Shaping a nanobody to the surface of a Spirochaetales cupin

A binder that covers a mixed protein surface must shield nonpolar side chains from water while compensating the polar groups it buries alongside them. The target here, a cupin domain-containing protein from Spirochaetales, poses this problem with a site where aromatic, aliphatic and charged residues are spread over strands, loops and helices.

The target sequence, which may be one domain of the protein, is: MASISEVIKKYNLSPLPGEGGFFRFITEFGNAGCIYYLITKSTFSSMHKLTDDELWFFLEGGTSEQLIIDSNGKEEIRVLNQDNRDSLVNGGSFQGTRLLDGEYALFSTVMSPKYSDDMYSSPDEEFLLSHPKAKEFLN

The starting binder is a nanobody (VHH): QVQLVESGGGLVRTGGSLRLSCAASGSISSISAIKWYRQAPGLQREWIATIMDDGTTLYASSVEGRFTGSRENEETVYLYLNNLEPEDTAVYYCEVVVLRHTPNYWGQGTQVTVSS

Here is the predicted structure of the unmutated complex.
């Protein structure tokens, strides 16, 4: 098993400010943008909302847990690992992804259209009171 | 819009040194990292260094021990090229890592030529 620093160097990853984890832009295709995305126990995908869809593909590493809270407040837990390799998070949902076991988990994720800062929002205090599970997905 | 300017390239003899700089300007909210690459004629662009926002630096094995990256401030980094050899002749580029899922910003490059 490769160390976290070896994976960061191998995939040329950089920290993702705000959200957490590490990433590298791979390419755009049509209107979509694609990245590698890495989480560890100490830095991961904090609970956040994107206005548009994000498609996740598991590449390697440990098992991750993904919390999805849609615009109606419906909560769903997904597992991402070698047996559950994909997850489409619809725009308008809050999402958080954390590592359950292993040293790291590496993904590729795709947004269409590609990301801009106006797409991203953090949960407010009222949301966290209404959805206490979401607090477990904050960096 | 973000603009990148590399500078500091030039002609130097074997064993010499140069300091390259990469300066980002424009509407920049946060820079995750500044990365250095080089491309020799007829070869693929090669990653050589990453300078992260927390000061962590990573180097390719081909340059480790000879090149040193440092961050001047949030928007400007230097790459010190020491003990240069003819094989280091290339155009050197910087890439500024800002936004997820969006192409990063690149400079036009600065030429480094190392003569025998």
């Amino acid at each position: 098993m490769a160390s976290i620093s070896e994976v960061i160097k191998k995939y040329n990853l950089s920290p993702l400010p705000g959200e957490g984890g590490f990433f590298r832009f791979i390419t755009e295709f049509g209107n979509a943008g694609c990245i590698y995305y890495l989480i560890t126990k100490s830095t991961f995908s904090s609970m956040h909302k994107l206005t548009d869809d994000e498609l996740w593909f598991f590449l390697e590493g440990g098992t991750s847990e993904q919390l999805i809270i849609d615009s109606n407040g419906k909560e769903e837990i997904r597992v991402l690992n070698q047996d559950n390799r994909d997850s489409l998070v619809n725009g308008g949902s809050f999402q958080g992804t954390r590592l359950l076991d292993g040293e790291y988990a590496l993904f590729s994720t795709v947004m269409s259209p590609k990301y801009s800062d106006d797409m991203y929002s953090s949960p407010d205090e009222e949301f966290l009171l209404s959805h206490p599970k979401a607090k477990e997905f904050l960096n | 819009q973000v603009q990148l300017v590399e500078s500091g390239g030039g002609l130097v003899r074997t064993g010499g040194s140069l300091r390259l700089s990469c300066a980002a300007s424009g509407s920049i909210s946060s820079i995750s990292a500044i990365k250095w690459y080089r491309q020799a004629p007829g070869l693929q662009r090669e990653w050589i260094a990453t300078i992260m926002d927390d000061g962590t630096t990573l180097y390719a094995s081909s340059v480790e021990g000879r090149f040193t990256g440092s961050r001047e401030n949030e928007e400007t980094v230097y790459l010190y090229l020491n003990n240069l050899e003819p094989e280091d002749t290339a155009v050197y580029y910087c890439e500024v890592v800002v936004l997820r899922h969006t192409p990063n910003y690149w400079g036009q490059g600065t030429q480094v030529t190392v003569s025998s």

Residues are numbered sequentially along each chain, not by an antibody scheme. All structures and outcomes come from computational prediction, and none is measured. Each design is made from, and compared with, the best one so far, called the template.

His101Pro, in the binder's CDR3 loop, is computed to be unfavorable. The histidine lies against target residues including Ile35, Met111 and Tyr115, and hydrogen bonds to Glu54 and Thr109. Proline cannot supply those bonds, which may matter in this version of the loop, but the variant cannot be placed reliably on the target.

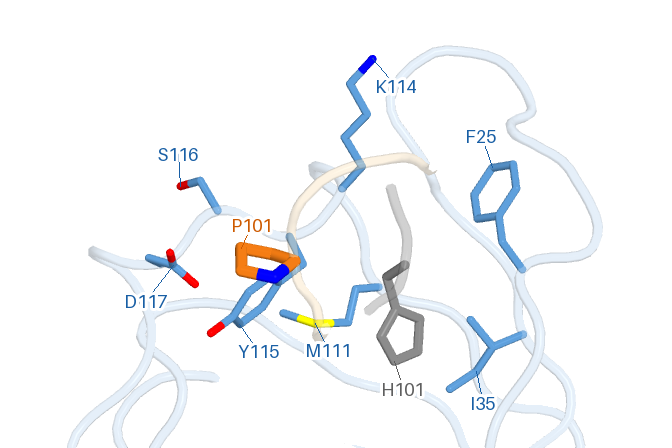
His101Pro overlaid on the template's pose near target Ile35, Met111 and Tyr115, with the old side chain gray, the new one orange and target residues blue. In every panel, a dashed line is a polar contact in that particular model; a bond that most other predictions lack is treated as absent in the text.

Leu99Gly, also in CDR3, improves predicted binding and enters the template. Leucine rests on target Tyr115, whereas glycine only grazes Pro17 and Phe23. Elsewhere, binder Ser32, Met52 and Leu58 gain packing against target Pro15, Phe22 and Ile8, respectively, while CDR3 gives up contacts with Phe25 and Met111 and a hydrogen bond to Thr109. Removing the side chain may let the other loops settle closer.

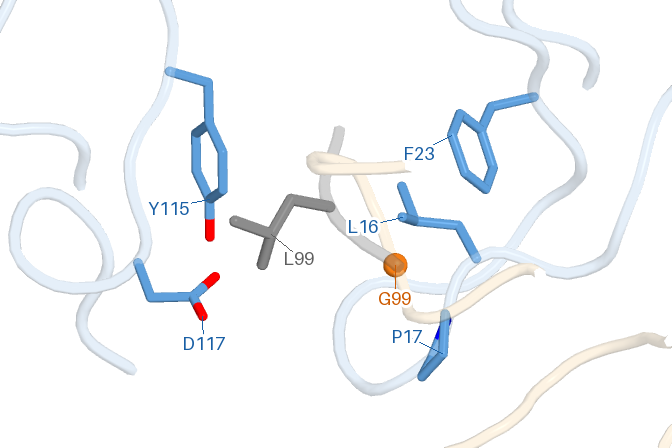
Leu99Gly beside target Pro17, Phe23 and Tyr115.

Ala33Val, in CDR1, is predicted to destabilize the complex greatly. Alanine lightly touches target Ser14 and Pro15, and with valine no dependable binding arrangement emerges. There is probably too little room for a branched side chain.

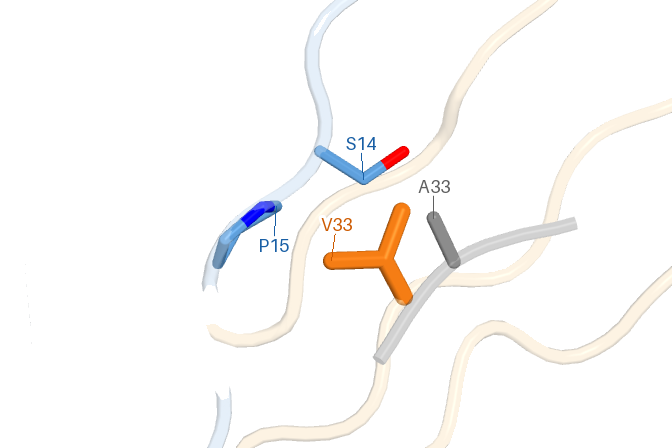
Ala33Val beside target Ser14 and Pro15.

Thr50Tyr, in CDR2, underperforms in silico by a wide margin. Threonine just reaches target Asn12, while the tyrosine variant has no well-defined position on the target. An aromatic ring plausibly crowds the region where binder Lys35 and Tyr37 hydrogen bond to that asparagine.

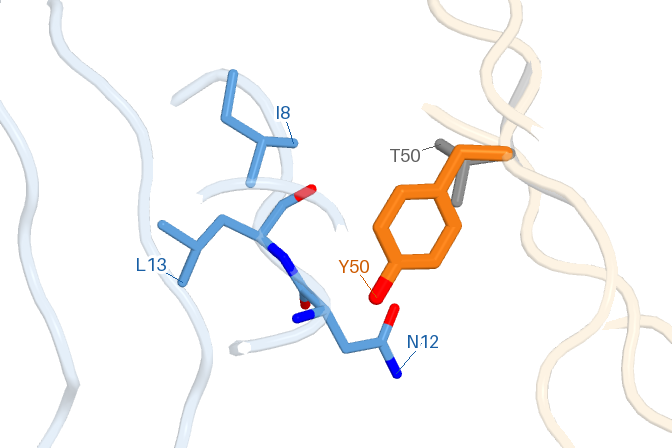
Thr50Tyr overlaid on the template's pose near target Ile8, Asn12 and Leu13.

Thr56Leu/His101Pro/Thr102Pro is predicted to stabilize the complex, and all three mutations are carried forward. Position 56, in CDR2, makes no lasting contact before or after. In CDR3, His101 by now packs only against target Tyr115; Pro101 keeps that contact and adds Asp117, while Pro102 reaches Phe25, which threonine does not. Binder Arg100 gains target Ile35 and loses its salt bridge to Glu19. Adjacent prolines may stiffen the loop in a complementary shape, although no single mutation can be credited. His101Pro, unfavorable alone in the starting sequence, is thus accommodated in a different context.

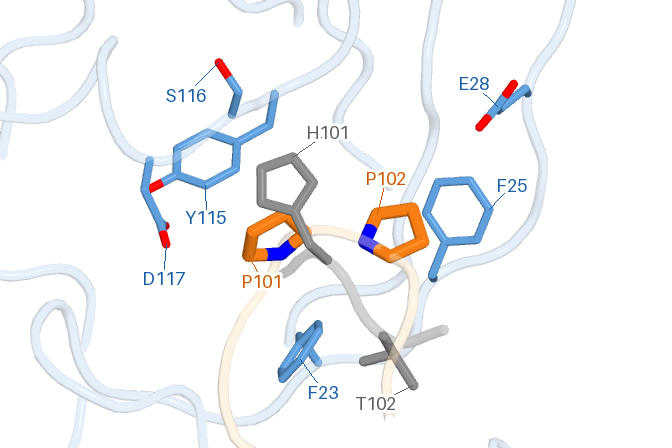
His101Pro/Thr102Pro with target Phe25, Tyr115 and Asp117.

With Asp53Ser, in CDR2, predicted binding is reduced, and the template keeps its aspartate. A marginal contact with target Pro15 disappears, but so small a change does little to explain the result.

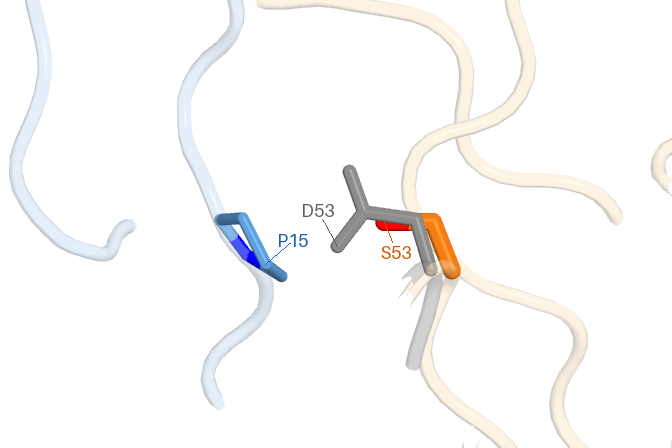
Asp53Ser beside target Pro15.

Ser32Ala/Ala33Lys/Leu58Asp, spanning CDR1 and CDR2, is computed to be highly unfavorable. In the template, Ser32 hydrogen bonds to the backbone of target Pro15 and packs against Pro15 and Pro17, Ala33 sits by target Ser14, and Leu58 covers target Ile8 and Lys9. The variant yields no trustworthy complex. The lost hydroxyl, the bulk at position 33 and the charge in place of leucine could each contribute.

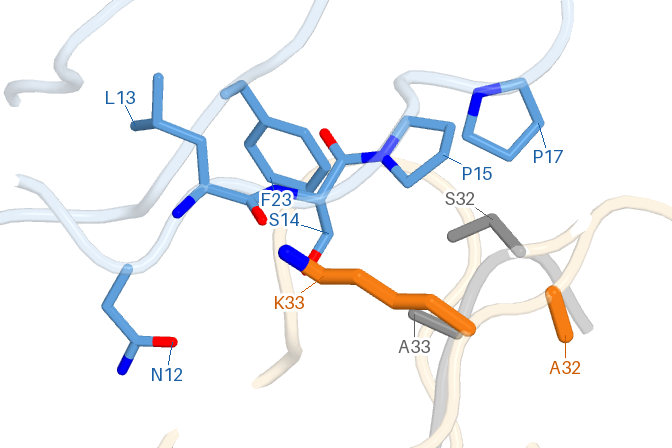
Ser32Ala/Ala33Lys overlaid on the template's pose near target Ser14, Pro15 and Pro17.

Tyr59Asp, in CDR2, sharply reduces predicted binding. Either residue hydrogen bonds to target Lys9 through its backbone, and binder Arg100 even regains its salt bridge to target Glu19, so the contacts do not account for the loss. The tyrosine ring may instead support the nanobody's own structure.

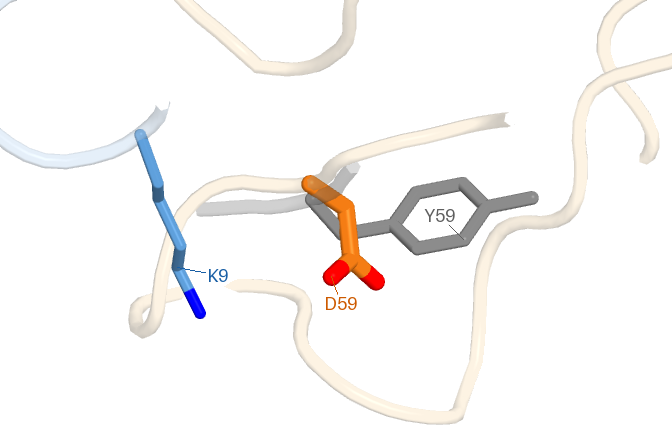
Tyr59Asp beside target Lys9.

Thr50Gly outperforms the template in silico and is retained. The faint contact with target Asn12 vanishes, and along CDR2, binder Asp53 settles against target Pro15 while Met52 parts from target Phe22. Taken with the tyrosine result, this suggests that position 50 serves best by taking up little space.

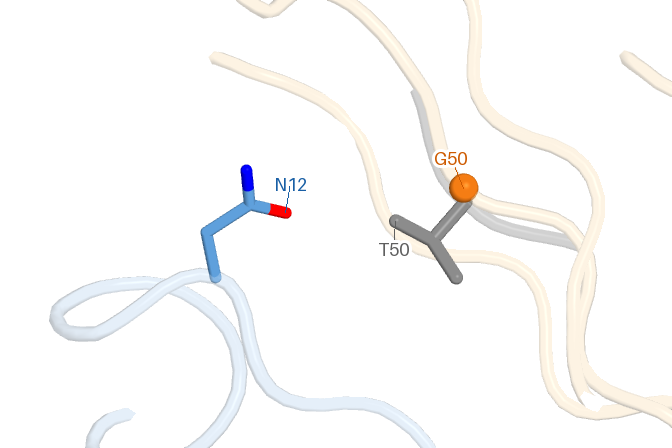
Thr50Gly beside target Asn12.

Gly99Arg is predicted to destabilize the complex severely. Where glycine hardly meets the target, arginine packs against Pro17 and Tyr115 and hydrogen bonds to both, in the case of Pro17 through the backbone. Added contacts therefore need not help. Since glycine also outperforms leucine, a large side chain here probably interferes with the seating of the loop.

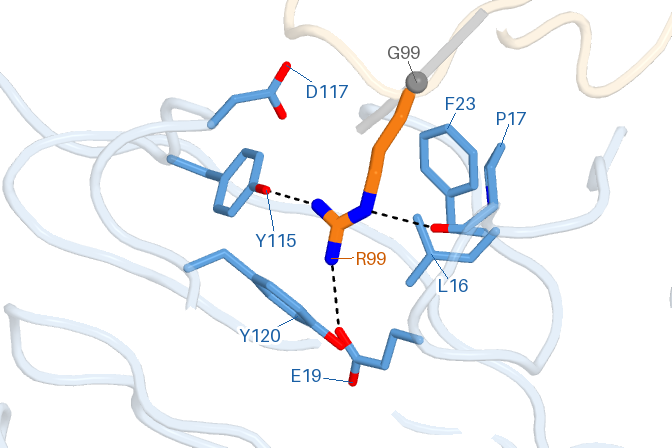
Gly99Arg with target Pro17, Phe23 and Tyr115.

Arg100Ser, in CDR3, is computed to be strongly unfavorable. Arginine lies against target Ile35 and Tyr115 and forms a salt bridge with Glu54, whereas the serine variant cannot be positioned with confidence. A short, neutral side chain presumably replaces neither the packing nor the charge pairing.

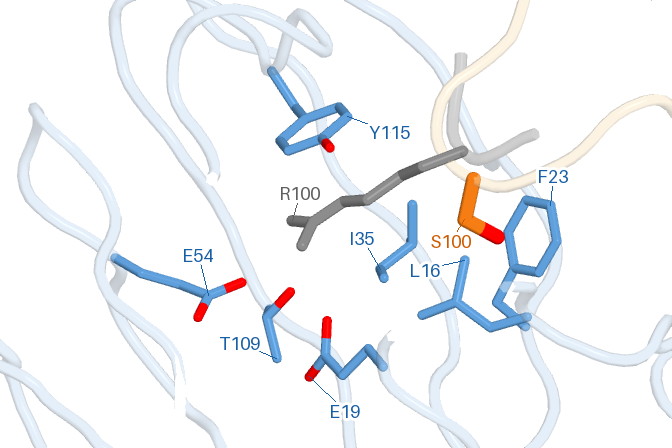
Arg100Ser overlaid on the template's pose near target Ile35, Glu54 and Tyr115.

Met52Tyr/Asp53Ile/Arg100Tyr underperforms in silico. Both new CDR2 residues stay against target Pro15, and Tyr52 also reaches target Ile8. Tyr100 keeps target Ile35 and Tyr115 and adds Phe23 and Phe25, but forfeits the Glu54 salt bridge. Broader nonpolar contact may not repay that loss, though the effects of the three mutations cannot be separated.

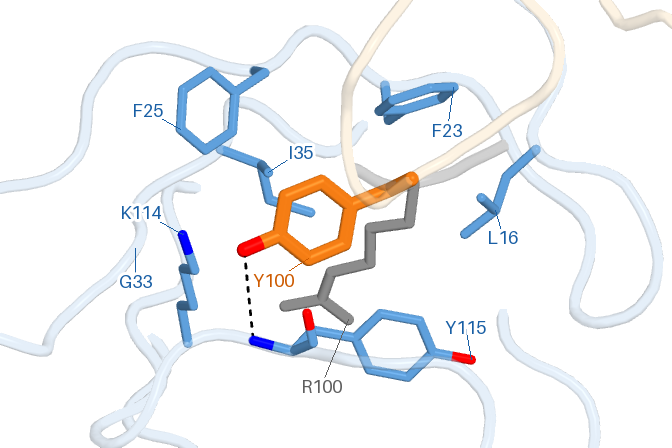
Arg100Tyr among target Phe23, Phe25, Ile35 and Tyr115.

Asp53Ser, now made in the template containing Gly50, is computed to be favorable and is carried forward. Aspartate packs against target Pro15 and serine merely brushes it, so the contacts offer no clear explanation. The only sequence difference from the earlier attempt is Thr50Gly. Perhaps a small neutral residue is cheaper to desolvate than a carboxylate once this position lies closer to the target.

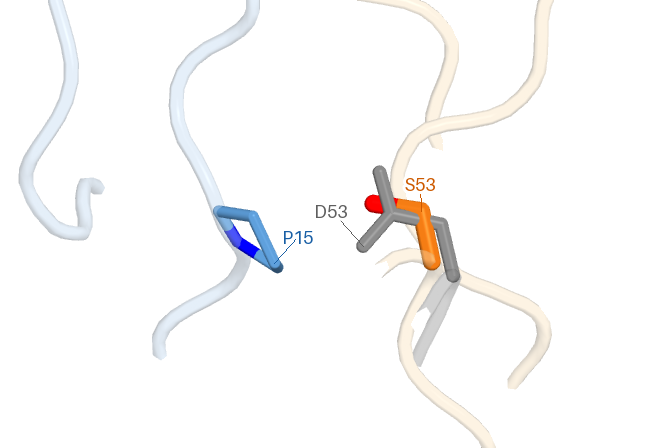
Asp53Ser with target Pro15.

With Arg100Lys, predicted binding is greatly reduced. Lysine retains the charge and the contact with target Tyr115, but it trades Ile35 for Leu16 and Phe23 and pairs with Glu19 instead of Glu54. Positive charge alone appears insufficient. Every replacement tried here lacks a modelled bridge to Glu54, which may require the reach and flat guanidinium group of arginine.

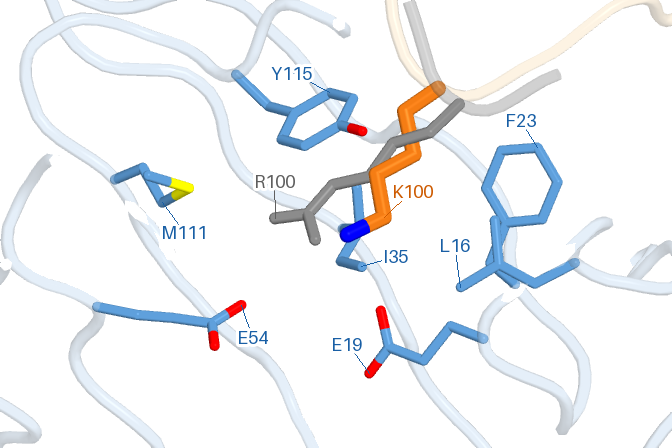
Arg100Lys among target Glu19, Phe23, Ile35, Glu54 and Tyr115.

Pro101Gly heavily underperforms the template in silico. Proline packs against target Tyr115 and Asp117, while glycine only skims Tyr115. Binder Arg100 gains a hydrogen bond to target Thr109, and binder Lys35 gains packing on Asn12, but Lys35 loses its bond to the target Leu13 backbone and binder Val97 leaves Ser14. The proline ring probably provides both contact surface and a rigidity that affects the wider interface.

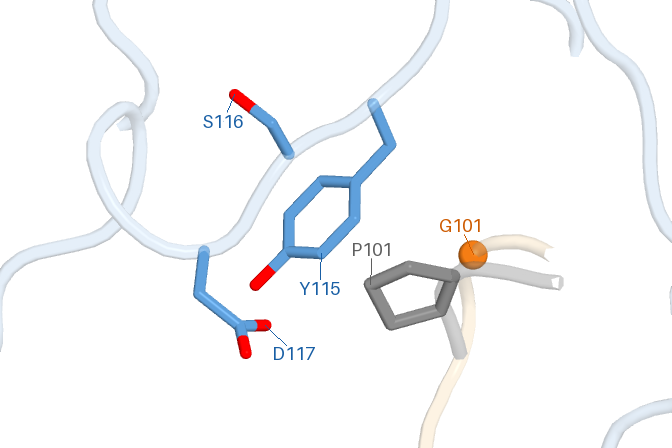
Pro101Gly beside target Tyr115, Ser116 and Asp117.

Met52Arg, in CDR2, is predicted to be strongly destabilizing to the complex. Methionine rests on target Pro15, and no reliable binding geometry is found with arginine. A charged group is likely a poor match for this nonpolar patch.

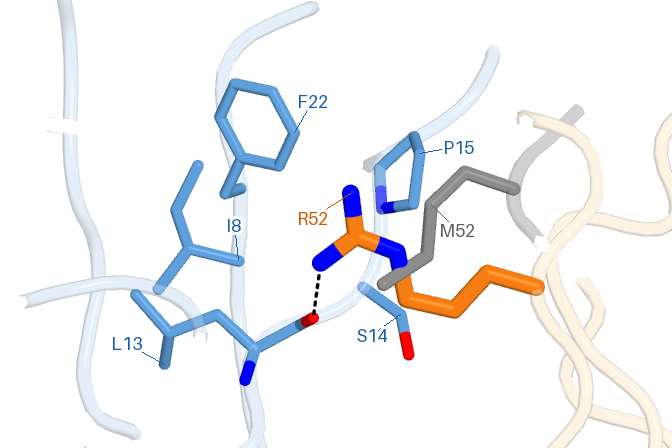
Met52Arg overlaid on the template's pose near target Ile8, Pro15 and Phe22.

Leu58Glu, in CDR2, is computed to be very unfavorable. Glutamate stays against target Lys9 and hydrogen bonds to Ser5, and binder Arg100 gains a bond to target Thr109, but the packing on Ile8 is lost. The new polar bonds seem not to compensate for that hydrophobic contact, consistent with the design containing Leu58Asp.

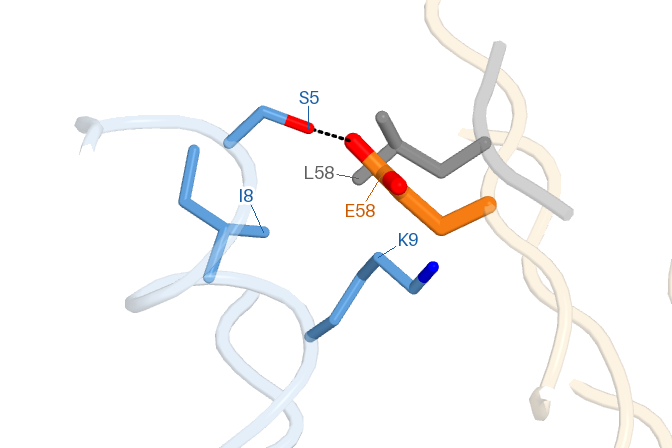
Leu58Glu with target Ser5, Ile8 and Lys9.

The best design overall carries Thr50Gly/Asp53Ser/Thr56Leu/Leu99Gly/His101Pro/Thr102Pro. It far outperforms the starting nanobody in silico, although its interface is predicted with only moderate confidence.

Its sequence is: QVQLVESGGGLVRTGGSLRLSCAASGSISSISAIKWYRQAPGLQREWIAGIMSDGLTLYASSVEGRFTGSRENEETVYLYLNNLEPEDTAVYYCEVVVGRPPPNYWGQGTQVTVSS

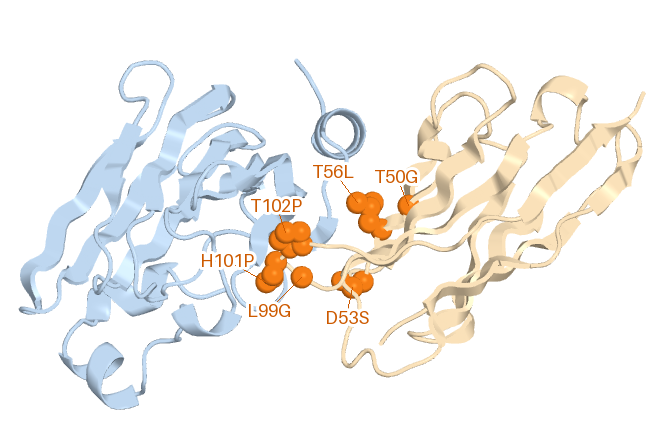
The final complex, with the target pale blue, the binder pale orange and the side chains that differ from the start as orange spheres.

The predictions favor a binder that engages two regions of this target. Along the target's N-terminal segment, binder Ser32, Lys35 and Tyr37 supply hydrogen bonds to the stretch from Asn12 to Pro15, while binder Trp47 and the backbone of Tyr59 meet Lys9. Of these residues only Tyr59 is mutated alone, and tyrosine is much preferred to aspartate. Nonpolar side chains are favored at binder position 52, against target Pro15, and at 58, against Ile8. In the second region, CDR3 is best served by Arg100, which pairs with target Glu54 and lies against Ile35 and Tyr115, followed by prolines at 101 and 102 that cover target Tyr115, Asp117 and Phe25.

Around these contacts the predictions favor small residues: alanine at binder position 33, glycine at 50 and 99, and serine at 53 once Gly50 is present. They disfavor bulk at 33, 50 and 99, charge at 52 and 58, glycine at 101, and even the conservative replacement of Arg100 by lysine. Extra hydrogen bonds or packing bring no predicted benefit when they come at the expense of this fit.